# Mutations in a nanobody against a bacterial DUF3347 domain-containing protein

The target was a DUF3347 domain-containing protein from bacteria.

Target sequence: MHYLYCLAFIALAACGASEPVPPALAHYISAQEALAADDFDEAHNALQNLAQHADPALESLVQNAARGADITAVRAAFKPLSEEMIKGEIPDGYVRAYCSMADNDAGAHWIQRDQPRLMNPYFGATMLHCGVFKD

Starting nanobody, numbered sequentially along the chain: QVQLQESGGGLVQPGGSLRLSCAASGFKISDYPMYWVRQAPEKGLEWVSTIQAGSDTTYYKDSVKGRFTVSRDNAKNTLYLQMNSLKPEDAAQYYCARFGNGHDPGLYRGQGTQVTVSS

Here is the predicted structure of the unmutated complex.
Amino acid sequence: MHYLYCLAFIALAACGASEPVPPALAHYISAQEALAADDFDEAHNALQNLAQHADPALESLVQNAARGADITAVRAAFKPLSEEMIKGEIPDGYVRAYCSMADNDAGAHWIQRDQPRLMNPYFGATMLHCGVFKD
Amino acid sequence: QVQLQESGGGLVQPGGSLRLSCAASGFKISDYPMYWVRQAPEKGLEWVSTIQAGSDTTYYKDSVKGRFTVSRDNAKNTLYLQMNSLKPEDAAQYYCARFGNGHDPGLYRGQGTQVTVSS
Repeated sequence: MHYLYCLAFIALAACGASEPVPPALAHYISAQEALAADDFDEAHNALQNLAQHADPALESLVQNAARGADITAVRAAFKPLSEEMIKGEIPDGYVRAYCSMADNDAGAHWIQRDQPRLMNPYFGATMLHCGVFKD
Repeated sequence: QVQLQESGGGLVQPGGSLRLSCAASGFKISDYPMYWVRQAPEKGLEWVSTIQAGSDTTYYKDSVKGRFTVSRDNAKNTLYLQMNSLKPEDAAQYYCARFGNGHDPGLYRGQGTQVTVSS
């Protein structure tokens, strides 16, 4: 009953579909956005979901981030995770970013949605727009 | 043209106070989060304080919390940093700052104002 209705609705509403974002990137972006919003619980949940889709190269990095006991610990582990993520190809609609003041002025990268504002996951509201976009 | 000009720095003894000012032109400080950052000799920029756009919500680096107060006067388009109980480790060039947005990135700041803390 619900399955048949959903199929009919999908068929009637489908006038074109954009290519889906890879699940690993989608969960990474959810974590990045949660950290930018100072939301530990949502960052934790997103990282646990990312761990279910992480390639072997990312697996230990994601697990370390997901085990963070507070937002400070998560952000510290998010930096090396992001350094690995930025090495890959970045799909249209996403962009690399960098803030030189993050991590006690050592600097840190991330990936975010391609939009007008920097959404810094290492600072959150403290310095949300710190950064530059990187190609 | 976006311009920022810091003033109010100087030499002060430990435990003293200074009030920094930042005159802004070319934009309304009420429309942007505004920042104080500082740079000691041979060091990078260090974040000090934030005041959010459209509100009085403020943030401080732990080492200055309780001693420094950021504020702004939107009518004068001016940002302030009240610095109390100054310590030798607070000595630096202080800048007010605003970030760019989108694919027009960058840090907009003035020439800074020097704060020196010594007997």

The structures and binding effects described here, however plausible, were computed and not measured.

## Tyr59 to Asn

The predicted affinity of the Tyr59 to Asn mutant stayed about level with that of the starting nanobody, the initial baseline. In the binder's CDR2, Tyr59 lay against Ala125 and Thr126 of a target loop. The smaller Asn kept only the Thr126 contact, which suggested that neither the aromatic ring nor its contact with Ala125 was essential. With nothing gained, the baseline kept Tyr59.

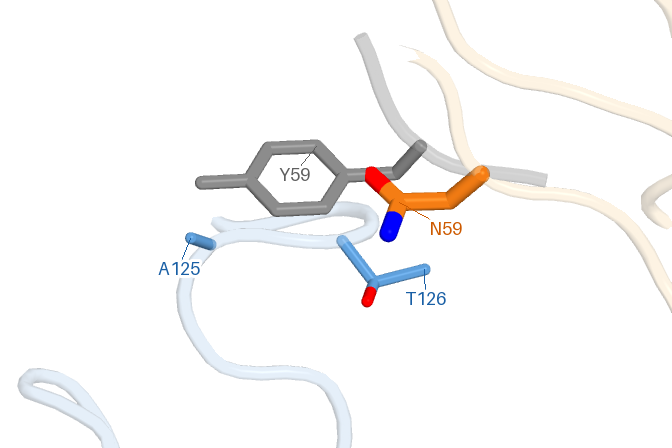
Tyr59 to Asn, with the old side chain in gray, the new one in orange and target Ala125 and Thr126 in blue. Throughout, dashed lines are the polar contacts of just the one model drawn; the discussion ignores those that don't recur across predictions.

## Phe99 to Val

Computed affinity following Phe99 to Val turned out lower. The ring of this CDR3 residue had rested against target Met127, His129 and Cys130, whereas the mutant could not be placed reliably on the target. Val is also hydrophobic, but it is short and branched, and probably could not cover the same surface. Phe99 was retained.

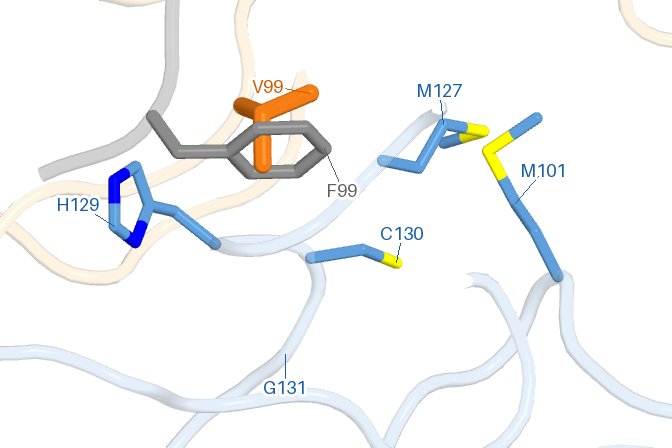
Phe99 to Val, shown with target Met101, Met127, His129, Cys130 and Gly131.

## Tyr35 to Lys

The Tyr35 to Lys mutant was predicted to be a poorer binder. Tyr35, in CDR1, had contacted target Met127, whose flexible, sulfur-containing side chain pairs well with aromatic rings. Lys gave no dependable model of the complex. Losing the ring and bringing a charge toward a nonpolar partner could both have contributed, and the mutation was dropped.

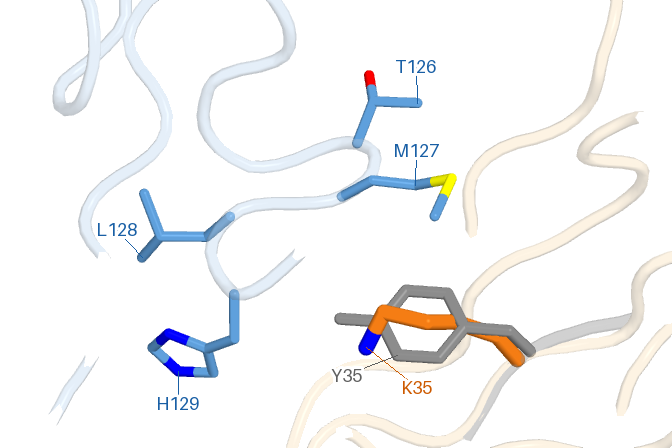
Tyr35 to Lys beside target Thr126, Met127, Leu128 and His129.

## Tyr35 to Ser

With Tyr35 to Ser, modelled affinity for the target decreased. The baseline's contact with target Met127 again gave way to an uncertain binding arrangement. Because Ser is small and neutral, an unwelcome charge could not explain both results at this position. Loss of the large ring was the simpler common explanation, and Tyr35 stayed.

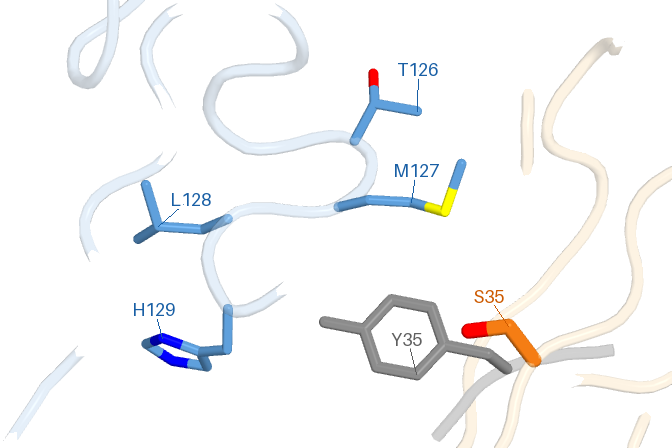
Tyr35 to Ser, with the target loop from Thr126 to His129.

## Thr50 to His

Predicted affinity after Thr50 to His came out far lower. In the starting complex, this CDR2 Thr sat against target Thr126 and hydrogen-bonded to its backbone. No trustworthy placement emerged for the mutant. His can form hydrogen bonds too, but its bulkier ring probably did not fit where a short hydroxyl side chain met the target's main chain. The baseline kept Thr50.

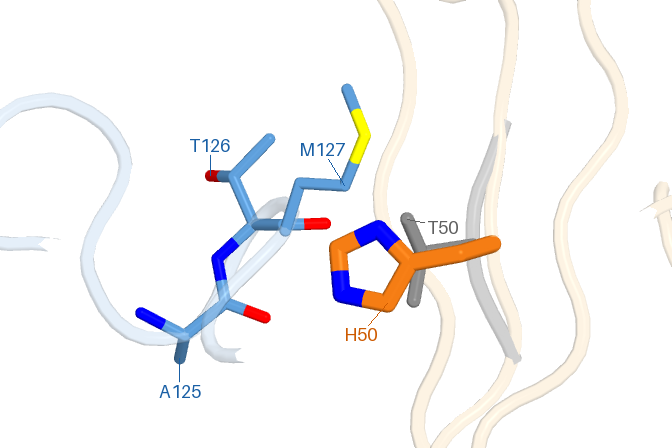
Thr50 to His, with the mutant laid onto the baseline's pose near target Ala125, Thr126 and Met127.

## Pro105 to Thr

The Pro105 to Thr mutant behaved as an improved binder in the predictions. Pro105, in CDR3, had only grazed target Gly131. Thr instead lay against target Leu118, in a loop, and Phe133, in a strand. Its methyl group suits such nonpolar neighbors, and removing the proline ring may also have freed the backbone to approach them. This mutant became the baseline.

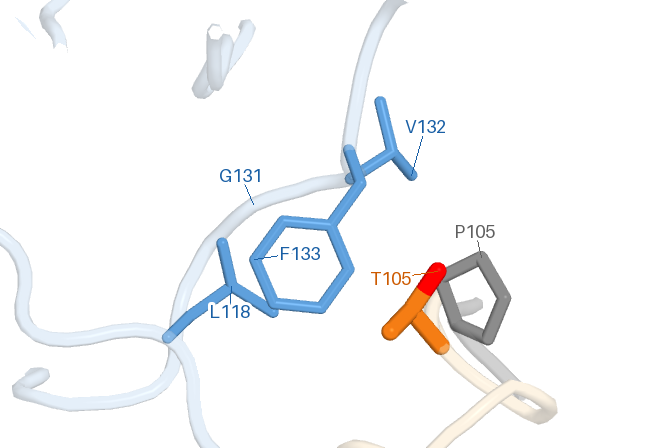
Pro105 to Thr among target Leu118, Gly131, Val132 and Phe133.

## His103 to Arg

The His103 to Arg mutant's computed affinity increased. His103, also in CDR3, had made no persistent contact with the target, whereas Arg formed a salt bridge with target Asp114. Arg is longer than His and stays positively charged at neutral pH, so it plausibly supplied both the reach and the charge for this carboxylate. Arg103 was carried forward with Thr105.

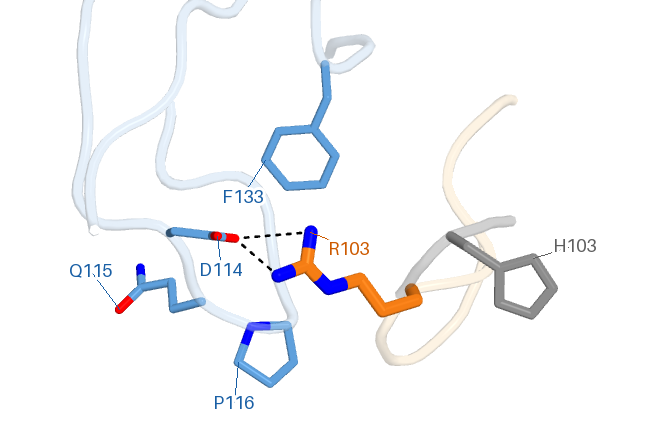
His103 to Arg, shown with target Asp114, Gln115, Pro116 and Phe133.

## Arg103 to Asn

Following Arg103 to Asn, expected affinity was much lower. The salt bridge to target Asp114 disappeared, and the short, neutral amide found no lasting partner in its place. Polarity alone therefore seemed insufficient at this position, in agreement with the earlier behavior of His. Arg103 remained in the baseline.

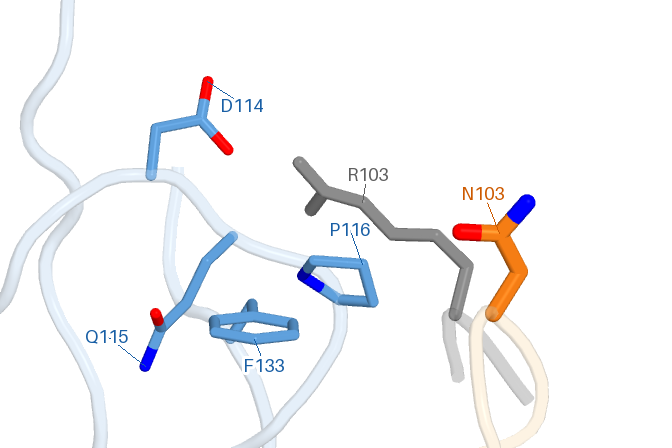
Arg103 to Asn near target Asp114, Gln115, Pro116 and Phe133.

## Lys28 to Thr

The Lys28 to Thr mutant was modelled as a binder roughly equivalent to the baseline. Neither side chain at this CDR1 position engaged the target consistently. Removing a positive charge thus appeared to matter little where it had no partner, in contrast to binder position 103. The mutation was not carried forward.

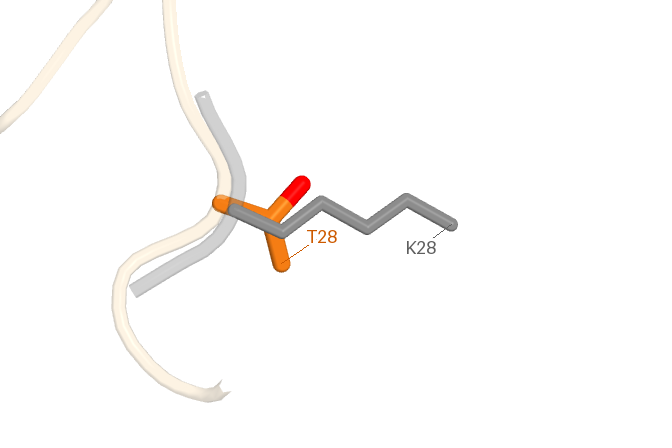
Lys28 to Thr, with no target residue near enough to be drawn.

## Tyr35 to Gly

The predicted affinity of the Tyr35 to Gly mutant fell sharply. Gly left no side chain to meet target Met127, and the complex could not be modelled with confidence. The penalty may have combined an empty space at the interface with extra freedom in the binder's backbone, although no reliable structure was available to show this. Tyr35 was kept.

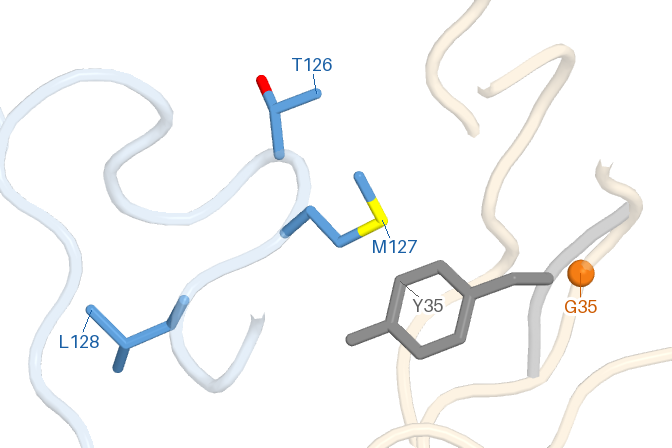
Tyr35 to Gly, with the mutant superimposed on the baseline's pose beside target Thr126, Met127 and Leu128.

## Tyr59 to Leu

Modelled affinity after Tyr59 to Leu turned out lower. Leu preserved the contact with target Ala125 but lost Thr126, the reverse of what Asn had done. The comparison suggested that Thr126 was the more valuable partner for this position.

The framework contacts changed as well. Binder Trp47 parted from target Phe123, and binder Glu46 lost its contact with the similarly charged target Asp105, to which the backbone of binder Leu45 gained a hydrogen bond. The new bond and any relief of repulsion apparently did not offset the losses, and Tyr59 stayed.

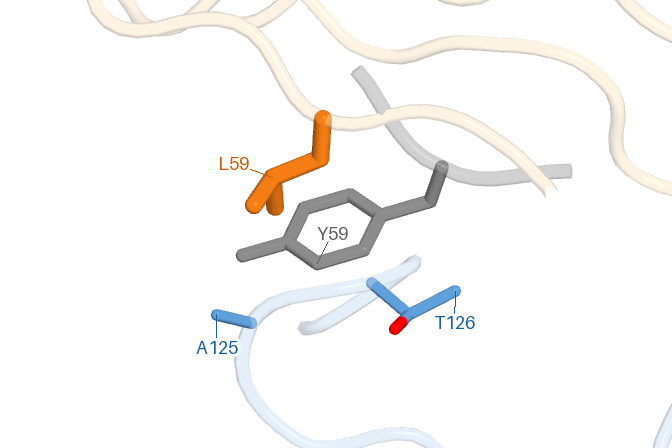
Tyr59 to Leu beside target Ala125 and Thr126.

## Gln52 to Lys

The Gln52 to Lys mutant was predicted to be a severely compromised binder. The amide of Gln52, in CDR2, had hydrogen-bonded to the backbone of target Ala125. With Lys, the binder's position on the target became uncertain. A longer, charged side chain may have been unable to reproduce that bond's geometry, or been costly to withdraw from water. Gln52 was retained.

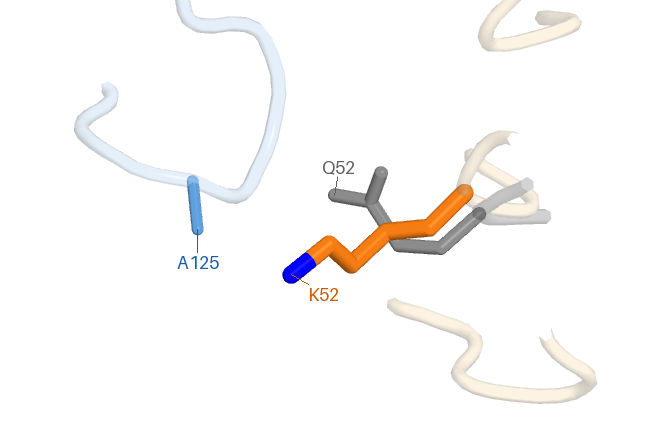
Gln52 to Lys, shown with target Ala125.

## Tyr35 to Met

With Tyr35 to Met, computed affinity decreased. Met still touched target Met127, but binder Leu45 lost its contact with target Met101. A flexible hydrophobic chain could therefore reach the same partner, yet perhaps did not support the surrounding interface as the rigid ring had. Together with Lys, Ser and Gly, this result pointed to a preference for the size and shape of Tyr, which remained in place.

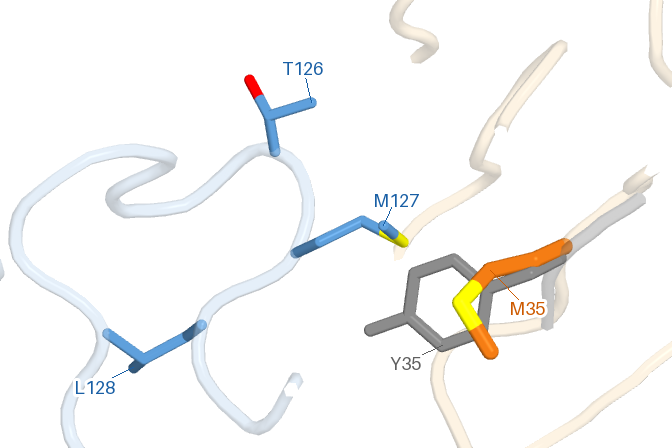
Tyr35 to Met near target Thr126, Met127 and Leu128.

## Asn101 to Ser

Expected affinity following Asn101 to Ser was higher. In CDR3, Asn101 had only brushed target Arg117, and Ser made no regular contact at all. The gains appeared at nearby binder Arg103, which added a hydrogen bond to the backbone of target Gln115 and a backbone-to-backbone hydrogen bond with target Pro116. The smaller residue may have let CDR3 settle more closely against this loop. Ser101 joined the baseline.

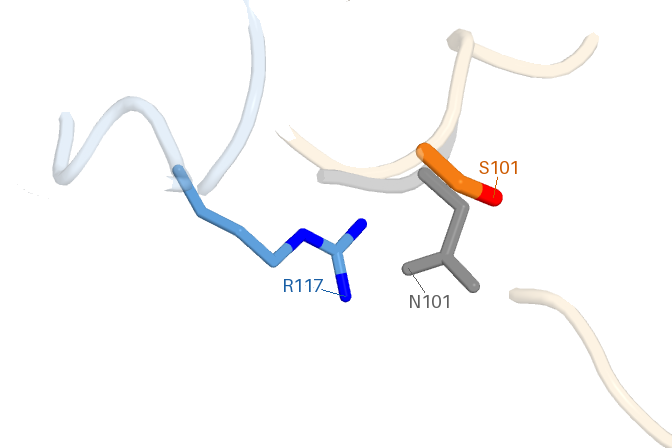
Asn101 to Ser, shown with target Arg117.

## Gly106 to Thr

The Gly106 to Thr mutant was computed to be a better binder. Neither residue at this CDR3 position held a contact with the target, but the backbone of binder Gly100 gained a hydrogen bond to target Arg117. Thr permits fewer backbone conformations than Gly and may have favored a loop shape suited to that bond. The mutation was carried forward.

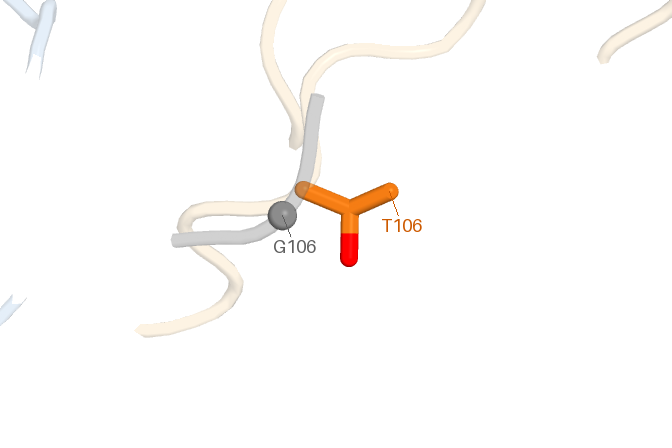
Gly106 to Thr, with no target residue close enough to appear.

## Arg103 to Ile

The Arg103 to Ile mutant's predicted affinity dropped steeply. In this baseline, Arg103 combined its salt bridge to target Asp114 with hydrogen bonds to the backbones of Gln115 and Pro116, and lay against target Pro116 and Phe133. Ile kept only a nonpolar contact with Pro116, and binder Thr105 also lost a contact with target Val132. Hydrophobic bulk appeared to be a poor substitute for the polar network, so Arg103 stayed.

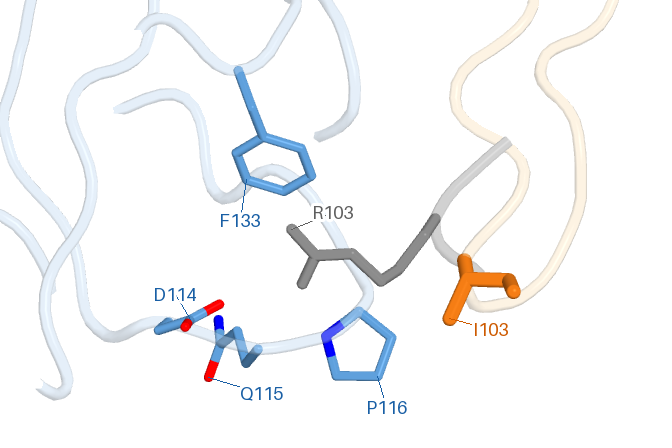
Arg103 to Ile among target Asp114, Gln115, Pro116 and Phe133.

## Arg103 to Val

After Arg103 to Val, modelled affinity turned out far lower. Like Ile, Val touched only target Pro116, giving up the salt bridge, the hydrogen bonds and the contact with target Phe133. Binder Thr105 again separated from target Val132. This repeated loss suggested that Arg103 also helped hold the neighboring part of CDR3 against the target strand. The baseline was unchanged.

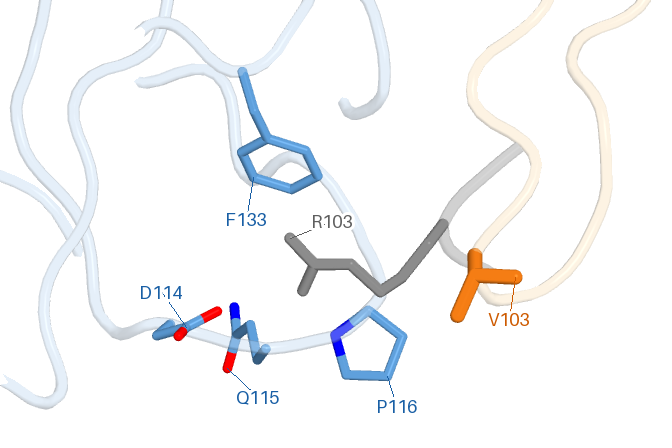
Arg103 to Val beside target Asp114, Gln115, Pro116 and Phe133.

## Tyr59 to Leu with Ser101 and Thr106 present

On the baseline containing Ser101 and Thr106, Tyr59 to Leu gave a much weaker binder in the predictions. Leu again kept target Ala125 and lost Thr126, while binder Trp47 and Glu46 parted from target Phe123 and Asp105, respectively. This time binder Leu45 gained no hydrogen bond, though the contacts did not establish why the penalty was larger. Tyr59 was retained.

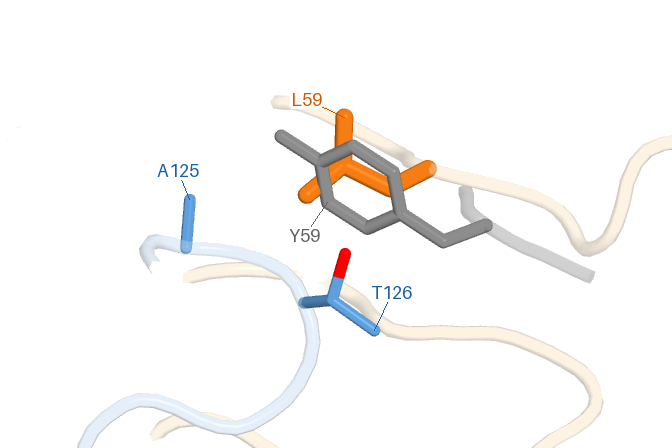
Tyr59 to Leu on the later baseline, with target Ala125 and Thr126.

## The final design and the target's preferences

The best design combined Asn101 to Ser, His103 to Arg, Pro105 to Thr and Gly106 to Thr, all in CDR3. It was predicted to bind far better than the starting nanobody, and its interface was modelled with confidence.

Final sequence: QVQLQESGGGLVQPGGSLRLSCAASGFKISDYPMYWVRQAPEKGLEWVSTIQAGSDTTYYKDSVKGRFTVSRDNAKNTLYLQMNSLKPEDAAQYYCARFGSGRDTTLYRGQGTQVTVSS

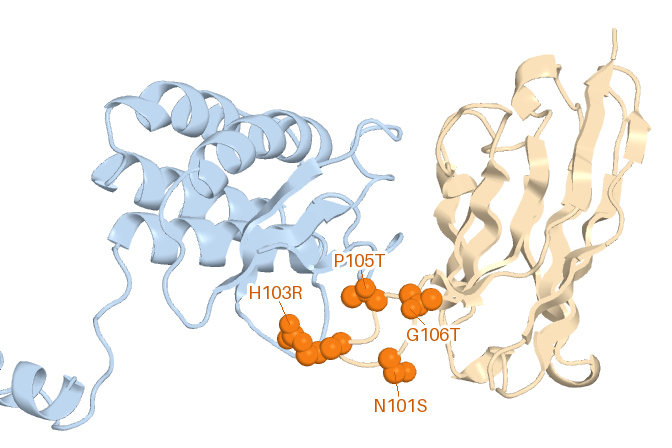
The final complex, with the target in pale blue, the binder in pale orange and the side chains that differ from the start as orange spheres.

The predictions favored aromatic side chains around target Met127, supplied by binder Tyr35 and Phe99 alongside the unvaried framework residue Trp47. In CDR2, they favored the neutral hydrogen-bonding residues Thr50 and Gln52 against the backbone of target Thr126 and Ala125. Binder position 59 accepted Tyr or Asn, both of which reached target Thr126.

In CDR3, the preferred residues were the long, positively charged Arg103 facing target Asp114, and Thr105 against target Leu118, Val132 and Phe133. Binder Ser101 and Thr106 seemed to help indirectly, probably by shaping the loop.

The changes to avoid, according to the predictions, were removing the binder's rings at positions 35 and 99, placing bulky His at 50 or charged Lys at 52, using Leu at 59, and replacing Arg103 with a shorter, uncharged side chain.